# Side-chain changes in a minibinder for an FrmR-family regulator

Our target was a DNA-binding transcriptional regulator of the FrmR family, from Euzebya.

Target sequence: MNTDRIPTEARADAIKRLRRAAGQLQAVARVLEEGGGDCVAVLRQLAAGKAAAERAGLKLLSAGLVECLTEAREDDLSTEEFEKLFMTLA

Starting binder: DDIKDLIRELKNSASGDFSDDVADFADFLESSMDNGDPPLSWDALQEALRRFIRIGKKYVKRSPENRKEFEKMLELFFEILVEFLRALADNQ

Backbone model:
């Protein structure tokens, strides 16, 4: 299944969420590199980045599933493939 | 608890063509939580996902309203699944 099948709005939202997650992860890396950071604050920011990436993945999976249900094509993912992808992301 | 609140929200969000099937599905989820041993298992999560997708297959193509409604319900259902997975991880 090609990502072009996912509606433009869902892709744009996922991209925004992924960019936020990447920024959060890069900030964590900088704090660890500089030293002197608070471990609890670092782990909280890391968790926020992980959650943002997870949300982006679930948005893509949700939009992809609905697309396959409404406009069937030969490159559709099966129900089993969607189940496996959800288990990978979650 | 949070999972039962989300299941209730899912049940209350369903209307029209989806009402009966989603109500039955919500009852299935609650029963699986209350009566299982353990109350919810990996196999039960996979079955729940399969059943919810089957509901979408019945009705999503009938109208743009059904497609839009199923998209919203699917987001709620994925929140429920995430909470189930967190609960399973905490029981290790």
């Amino acid at each position: 299944m090609n990502t072009d099948r996912i509606p433009t709005e869902a892709r744009a939202d996922a991209i925004k969420r992924l960019r936020r997650a990447a920024g959060q992860l890069q900030a964590v890396a900088r704090v660890l590199e500089e030293g002197g950071g608070d471990c609890v604050a670092v782990l909280r920011q890391l968790a926020a980045g992980k959650a943002a990436a997870e949300r982006a993945g679930l948005k893509l999976l949700s939009a992809g599933l609905v697309e396959c249900l409404t406009e069937a094509r030969e490159d559709d993912l099966s129900t089993e493939e969607f189940e496996k992808l959800f288990m990978t992301l979650a | 608890d949070d999972i039962k609140d989300l299941i209730r929200e899912l049940k209350n969000s369903a209307s029209g063509d989806f009402s009966d099937d989603v109500a039955d599905f919500a009852d299935f989820l609650e029963s699986s939580m209350d009566n299982g041993d353990p109350p919810l298992s990996w196999d039960a999560l996979q079955e729940a996902l399969r059943r919810f997708i089957r509901i979408g297959k019945k009705y999503v193509k009938r109208s743009p309203e059904n497609r839009k409604e199923f998209e919203k319900m699917l987001e709620l259902f994925f929140e429920i699944l995430v909470e189930f997975l967190r609960a399973l991880a905490d029981n290790q």

All the structures and binding effects you will meet here were predicted by computation, and none was measured.

Mutant 1. The modeled complex suggested that Leu74→His, versus the starting baseline, left binding essentially unchanged. In the binder's fourth helix, leucine had rested against the target's Ser62 and Leu65. Histidine kept Ser62 and traded Leu65 for Val66, so this spot seemed to tolerate a more polar side chain. We kept leucine.

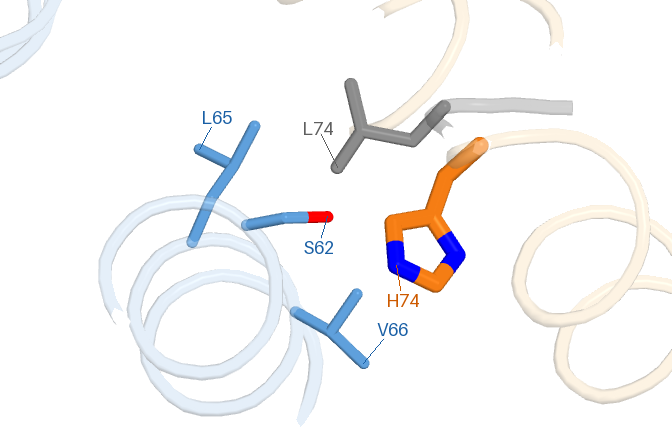
Leu74→His beside target Ser62, Leu65 and Val66, with the old side chain gray, the new one orange and target residues blue. Each close-up shows one of several predicted models, with close polar atoms joined by dashes; a bond that most other predictions lack is treated as absent in the text.

Mutant 2. Taken on its own, Leu49→Phe appeared to favor binding in the prediction. From the binder's third helix, leucine had reached only the target's Glu83, while the ring added Thr79, Phe82 and Phe86. It probably filled a partly aromatic patch that leucine had left open. This became the baseline.

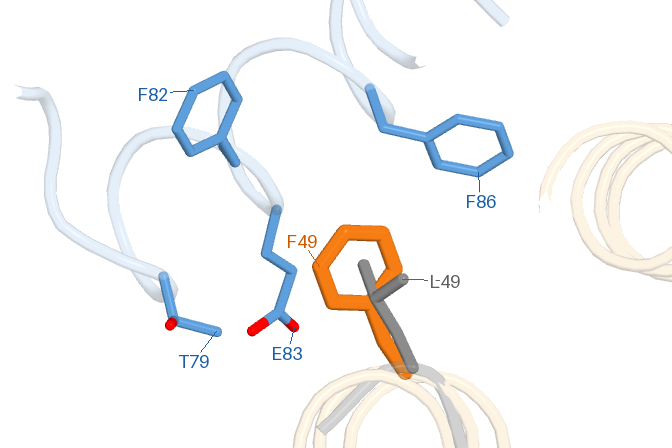
Leu49→Phe with target Thr79, Phe82, Glu83 and Phe86.

Mutant 3. Relative to that baseline, Ile53→Thr made a binder predicted to be equivalent. One helical turn from Phe49, isoleucine had leaned on the target's Leu65 and Thr79, and the smaller threonine only grazed those and Leu69. The binder's Phe49 now reached target Leu65, perhaps compensating. Isoleucine stayed.

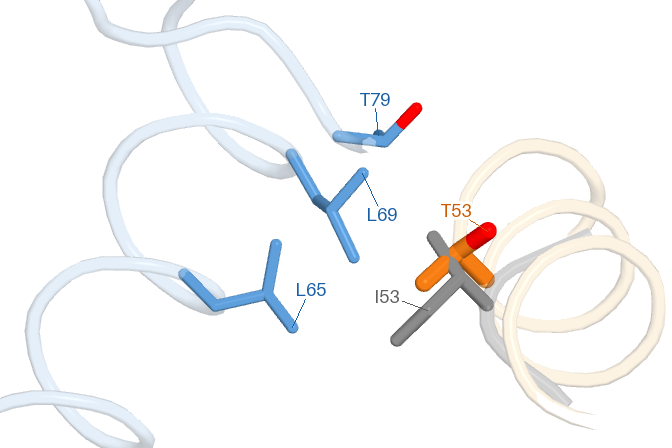
Ile53→Thr with target Leu65, Leu69 and Thr79.

Mutant 4. Glu71→Asp was, by prediction, a probable wash. Both acids lay against the target's Val66 from the fourth helix, so shortening the side chain preserved its charge and its contact. We left glutamate in place.

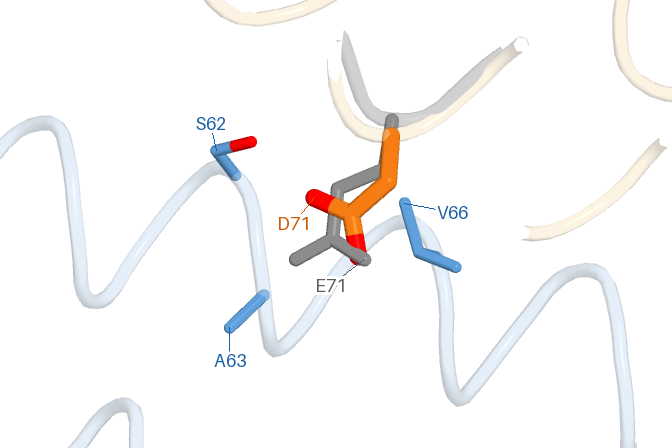
Glu71→Asp with target Ser62, Ala63 and Val66.

Mutant 5. The computed effect of Arg50→Gly on binding was neutral. In this baseline the arginine only brushed the target's Glu83, and glycine made no lasting contact. The binder's Gln46 also lost its hydrogen bond to that glutamate, so neither interaction seemed essential. Arginine remained.

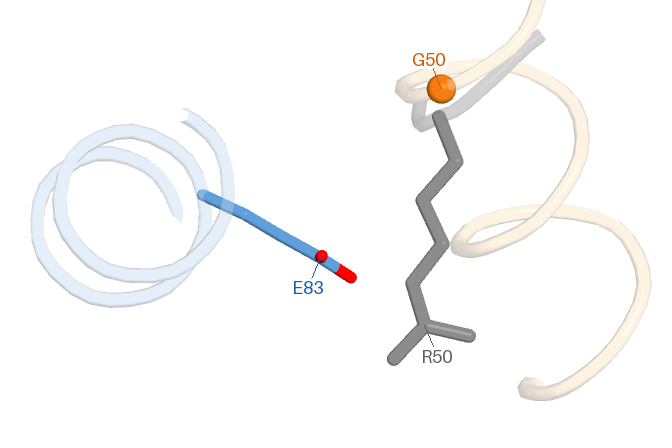
Arg50→Gly near target Glu83.

Mutant 6. The model suggested that Phe78→Trp did not appreciably alter binding. From the fourth helix, phenylalanine had nestled among the target's Leu58, Leu61, Ser62 and Phe86. Tryptophan kept Leu58 and Phe86 but exchanged the others for Leu89 and Ala90. The extra bulk apparently just redistributed the contact, and we did not adopt it.

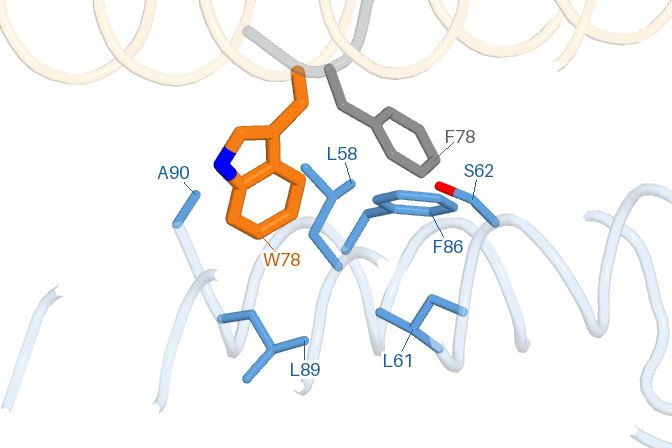
Phe78→Trp with target Leu58, Leu61, Ser62, Phe86, Leu89 and Ala90.

Mutant 7. By itself, Phe78→Met appeared binding-neutral in the calculation. Methionine gave up the target's Leu61 and Ser62 but, like tryptophan, held Leu58 and Phe86. A flexible nonpolar chain could seemingly stand in for the ring, and the baseline was unchanged.

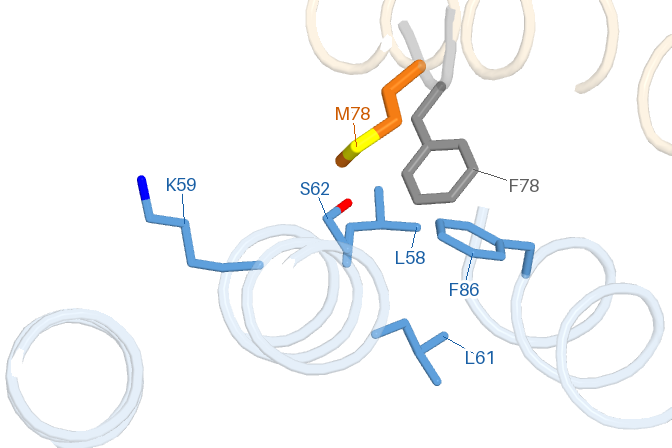
Phe78→Met with target Leu58, Leu61, Ser62 and Phe86.

Mutant 8. Compared with the baseline, Phe49→Val made a poorer predicted binder. Valine still touched the target's Glu83 and Phe86 but fell short of Thr79 and Phe82. Recall that leucine had also done less well here, which suggests that this position rewarded a large ring. Phenylalanine stayed.

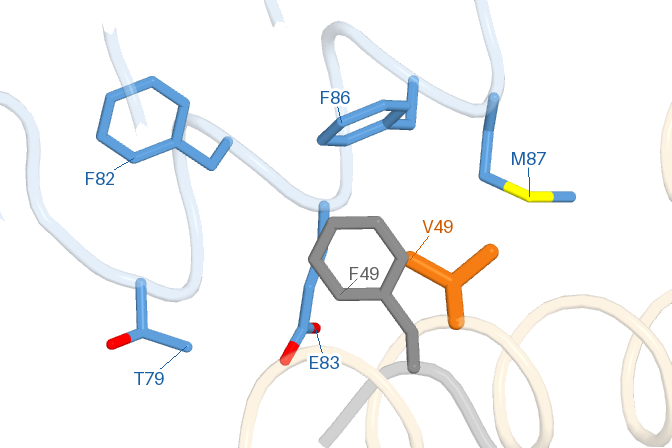
Phe49→Val with target Thr79, Phe82, Glu83 and Phe86.

Mutant 9. For Arg50→Phe, the prediction was a likely draw. Where arginine had skimmed the target's Glu83, the ring lay across Thr79, Glu80 and Glu83, while the binder's Gln46 lost its hold on Glu83. Covering this polar, acidic surface with a nonpolar ring probably offered little, and we passed it over.

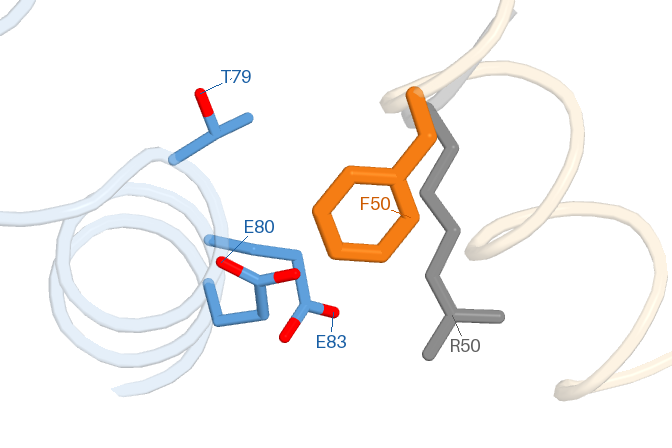
Arg50→Phe with target Thr79, Glu80 and Glu83.

Mutant 10. The predicted effect of Val82→Ile was neutral. Both side chains met the target's Phe86 from the binder's fourth helix, and the additional carbon found no new partner. Valine was retained.

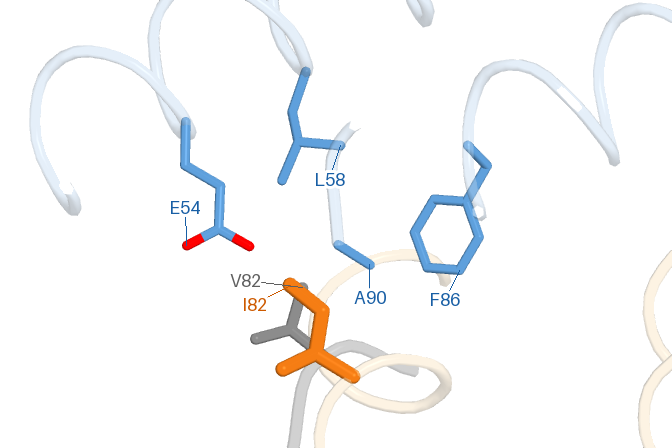
Val82→Ile with target Glu54, Leu58, Phe86 and Ala90.

Mutant 11. The modeling suggested that Lys61→Phe loosened binding. Late in the third helix, lysine had rested on the target's Thr70. The mutant could not be placed on the target with confidence, so we had no reliable contacts to explain the loss. We kept lysine.

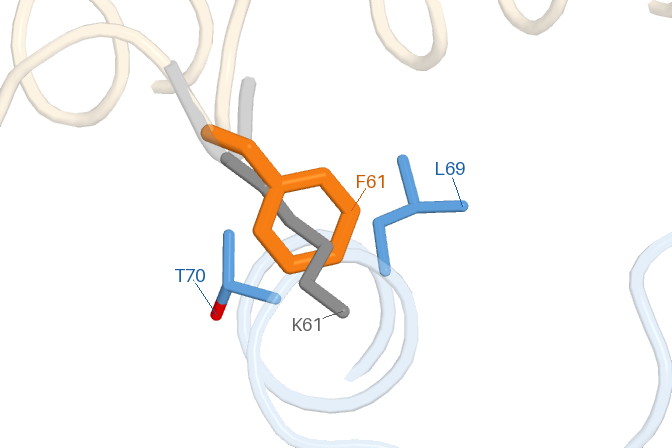
Lys61→Phe with target Leu69 and Thr70.

Mutant 12. On its own, Phe78→Tyr appeared to favor binding strongly in the model. The ring kept the target's Leu58 and left Leu61, Ser62 and Phe86 for Glu54, Leu89 and Ala90. It now hydrogen-bonded to Glu54 and to the backbone of Leu89 and Ala90, and the binder's Glu71 gained a salt bridge to target Lys59. Tryptophan had reached Leu89 and Ala90 without benefit, so the hydroxyl's bonds probably made the difference. This became the baseline, carrying Phe49 and Tyr78.

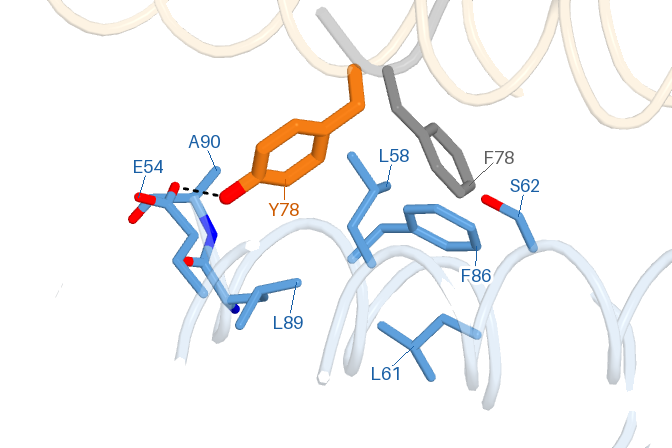
Phe78→Tyr with target Glu54, Leu58, Leu61, Ser62, Phe86, Leu89 and Ala90.

Mutant 13. Against this new baseline, Leu85→Arg made a better predicted binder. Farther along the fourth helix, leucine had scarcely reached Ala90, the last residue of our target sequence. Arginine lay against it and hydrogen-bonded to its backbone, while the binder's Arg50 formed a salt bridge with target Glu83. A long, positively charged side chain plausibly suited the oxygens at that chain end. We carried Arg85 forward.

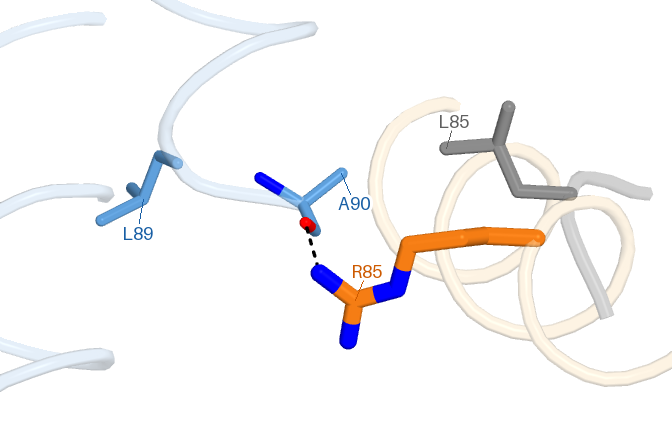
Leu85→Arg with target Leu89 and Ala90.

Mutant 14. Tyr78→Val came out of the model as a probable impairment. Valine touched only the target's Leu58 and Phe86, and the hydrogen bonds to Glu54, Leu89 and Ala90 were gone. It presumably lacked both the reach and the polar tip, so tyrosine stayed.

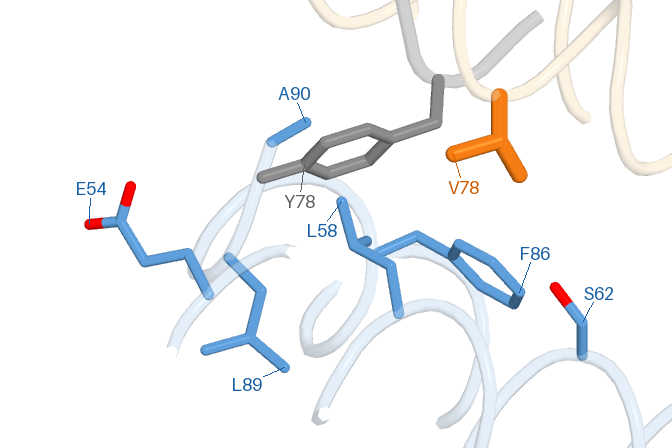
Tyr78→Val with target Glu54, Leu58, Phe86, Leu89 and Ala90.

Mutant 15. The modeled effect of Lys57→Glu on binding was neutral. Either residue lay against the target's Leu69 from the third helix, which suggests that the carbon stem mattered more than the charge. The binder's Arg85 lost its backbone hydrogen bond at no evident cost. We kept lysine.

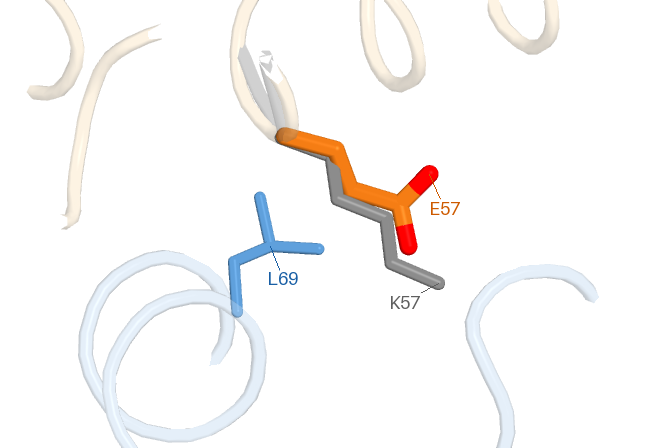
Lys57→Glu with target Leu69.

Mutant 16. The predicted complex indicated that Lys61→Pro greatly loosened binding. Lysine's contact with the target's Thr70 gave way to a faint touch on Leu69 and Thr70, and the binder's Ile53 lost target Leu69. Proline cannot donate a helical backbone hydrogen bond, so it may have distorted the third helix, adding to whatever losing lysine cost. We discarded it.

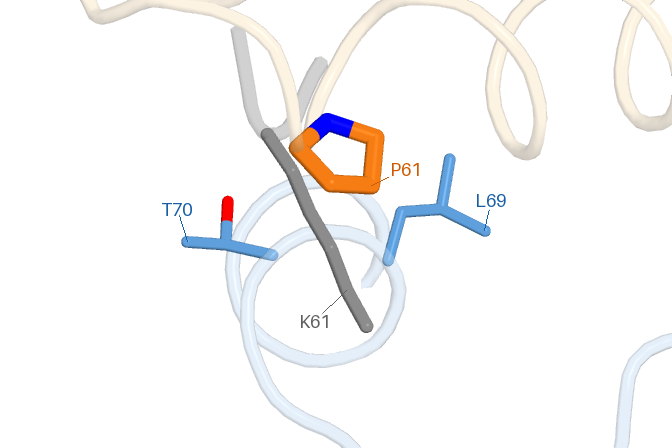
Lys61→Pro with target Leu69 and Thr70.

Mutant 17. Considered alone, Ser19→Arg appeared neutral for predicted binding. Neither residue, in the binder's second helix, made a sustained contact with the target. The hydrogen bond from binder Arg85 again disappeared without penalty, and serine stayed.

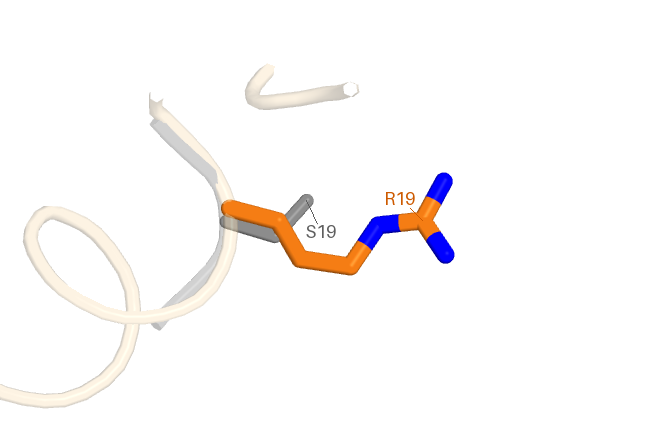
Ser19→Arg, with no target residue near enough to draw.

Mutant 18. Relative to the baseline, Asp5→Glu gave an equivalent binder in the model. This first-helix position stayed clear of the target with either acid. Once more binder Arg85 lost its hydrogen bond, so that bond alone was unlikely to explain the earlier gain. We kept aspartate.

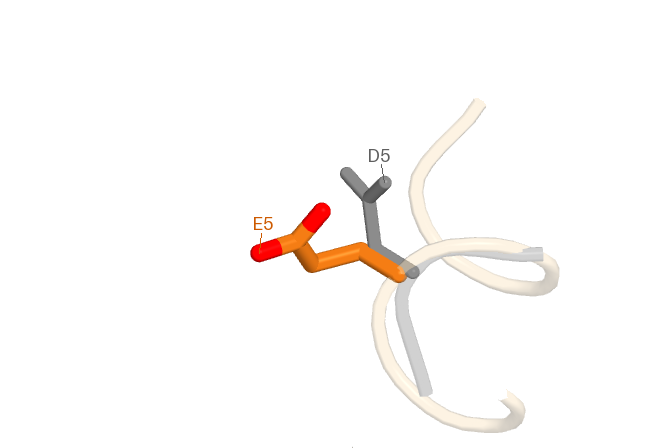
Asp5→Glu, with no target residue close enough to show.

Mutant 19. Tyr78→Asp was predicted to be a severe impairment. Aspartate made a hydrogen bond to the target's Ser62 but lost all of tyrosine's contacts, including Leu58, which even valine had kept. The salt bridge from binder Glu71 to target Lys59 also broke. A short, charged side chain was probably costly to bury in this largely nonpolar site, and tyrosine stayed.

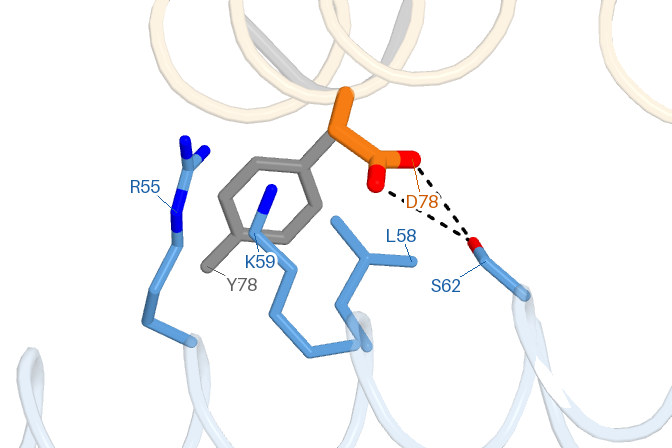
Tyr78→Asp, with the old binder overlaid on the new pose, beside target Arg55, Leu58, Lys59 and Ser62.

The best design was therefore mutant 13, combining Leu49→Phe, Phe78→Tyr and Leu85→Arg. It was predicted to bind far better than the starting design, with a confidently modeled interface.

Final binder: DDIKDLIRELKNSASGDFSDDVADFADFLESSMDNGDPPLSWDALQEAFRRFIRIGKKYVKRSPENRKEFEKMLELFYEILVEFRRALADNQ

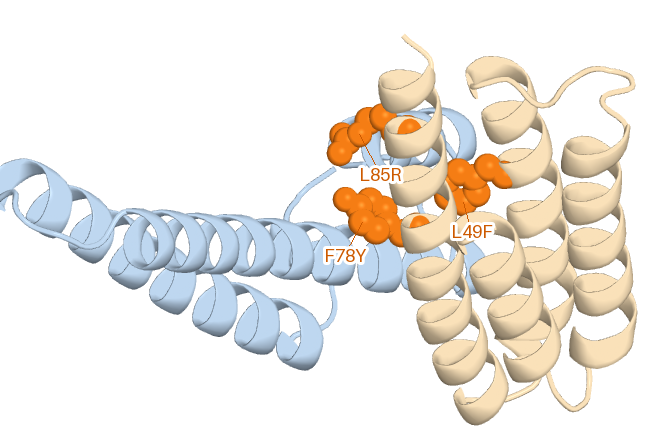
The whole final complex, with the target pale blue, the binder pale orange and the changed side chains as orange spheres.

So what did this target want? Above all, the predictions favored tyrosine at binder position 78, with a ring to cover target Leu58 and a hydroxyl to bond with Glu54 and the backbone of Leu89 and Ala90. They also favored a large aromatic at binder position 49, against target Glu83 and Phe86, and arginine at 85, beside target Ala90.

Around these, the binder's Ile53, Val60 and Leu74 covered the target's Leu65 and Leu69, while its Glu71, Glu75 and Glu79 paired with the target's basic Arg55 and Lys59. Binder positions 50, 53, 57, 71, 74 and 82 tolerated the changes tried without improving, as did the noncontacting 5 and 19. The predictions argued against smaller aliphatic residues at 49, valine or especially aspartate at 78, and replacing Lys61 with proline or, on less certain structural evidence, phenylalanine.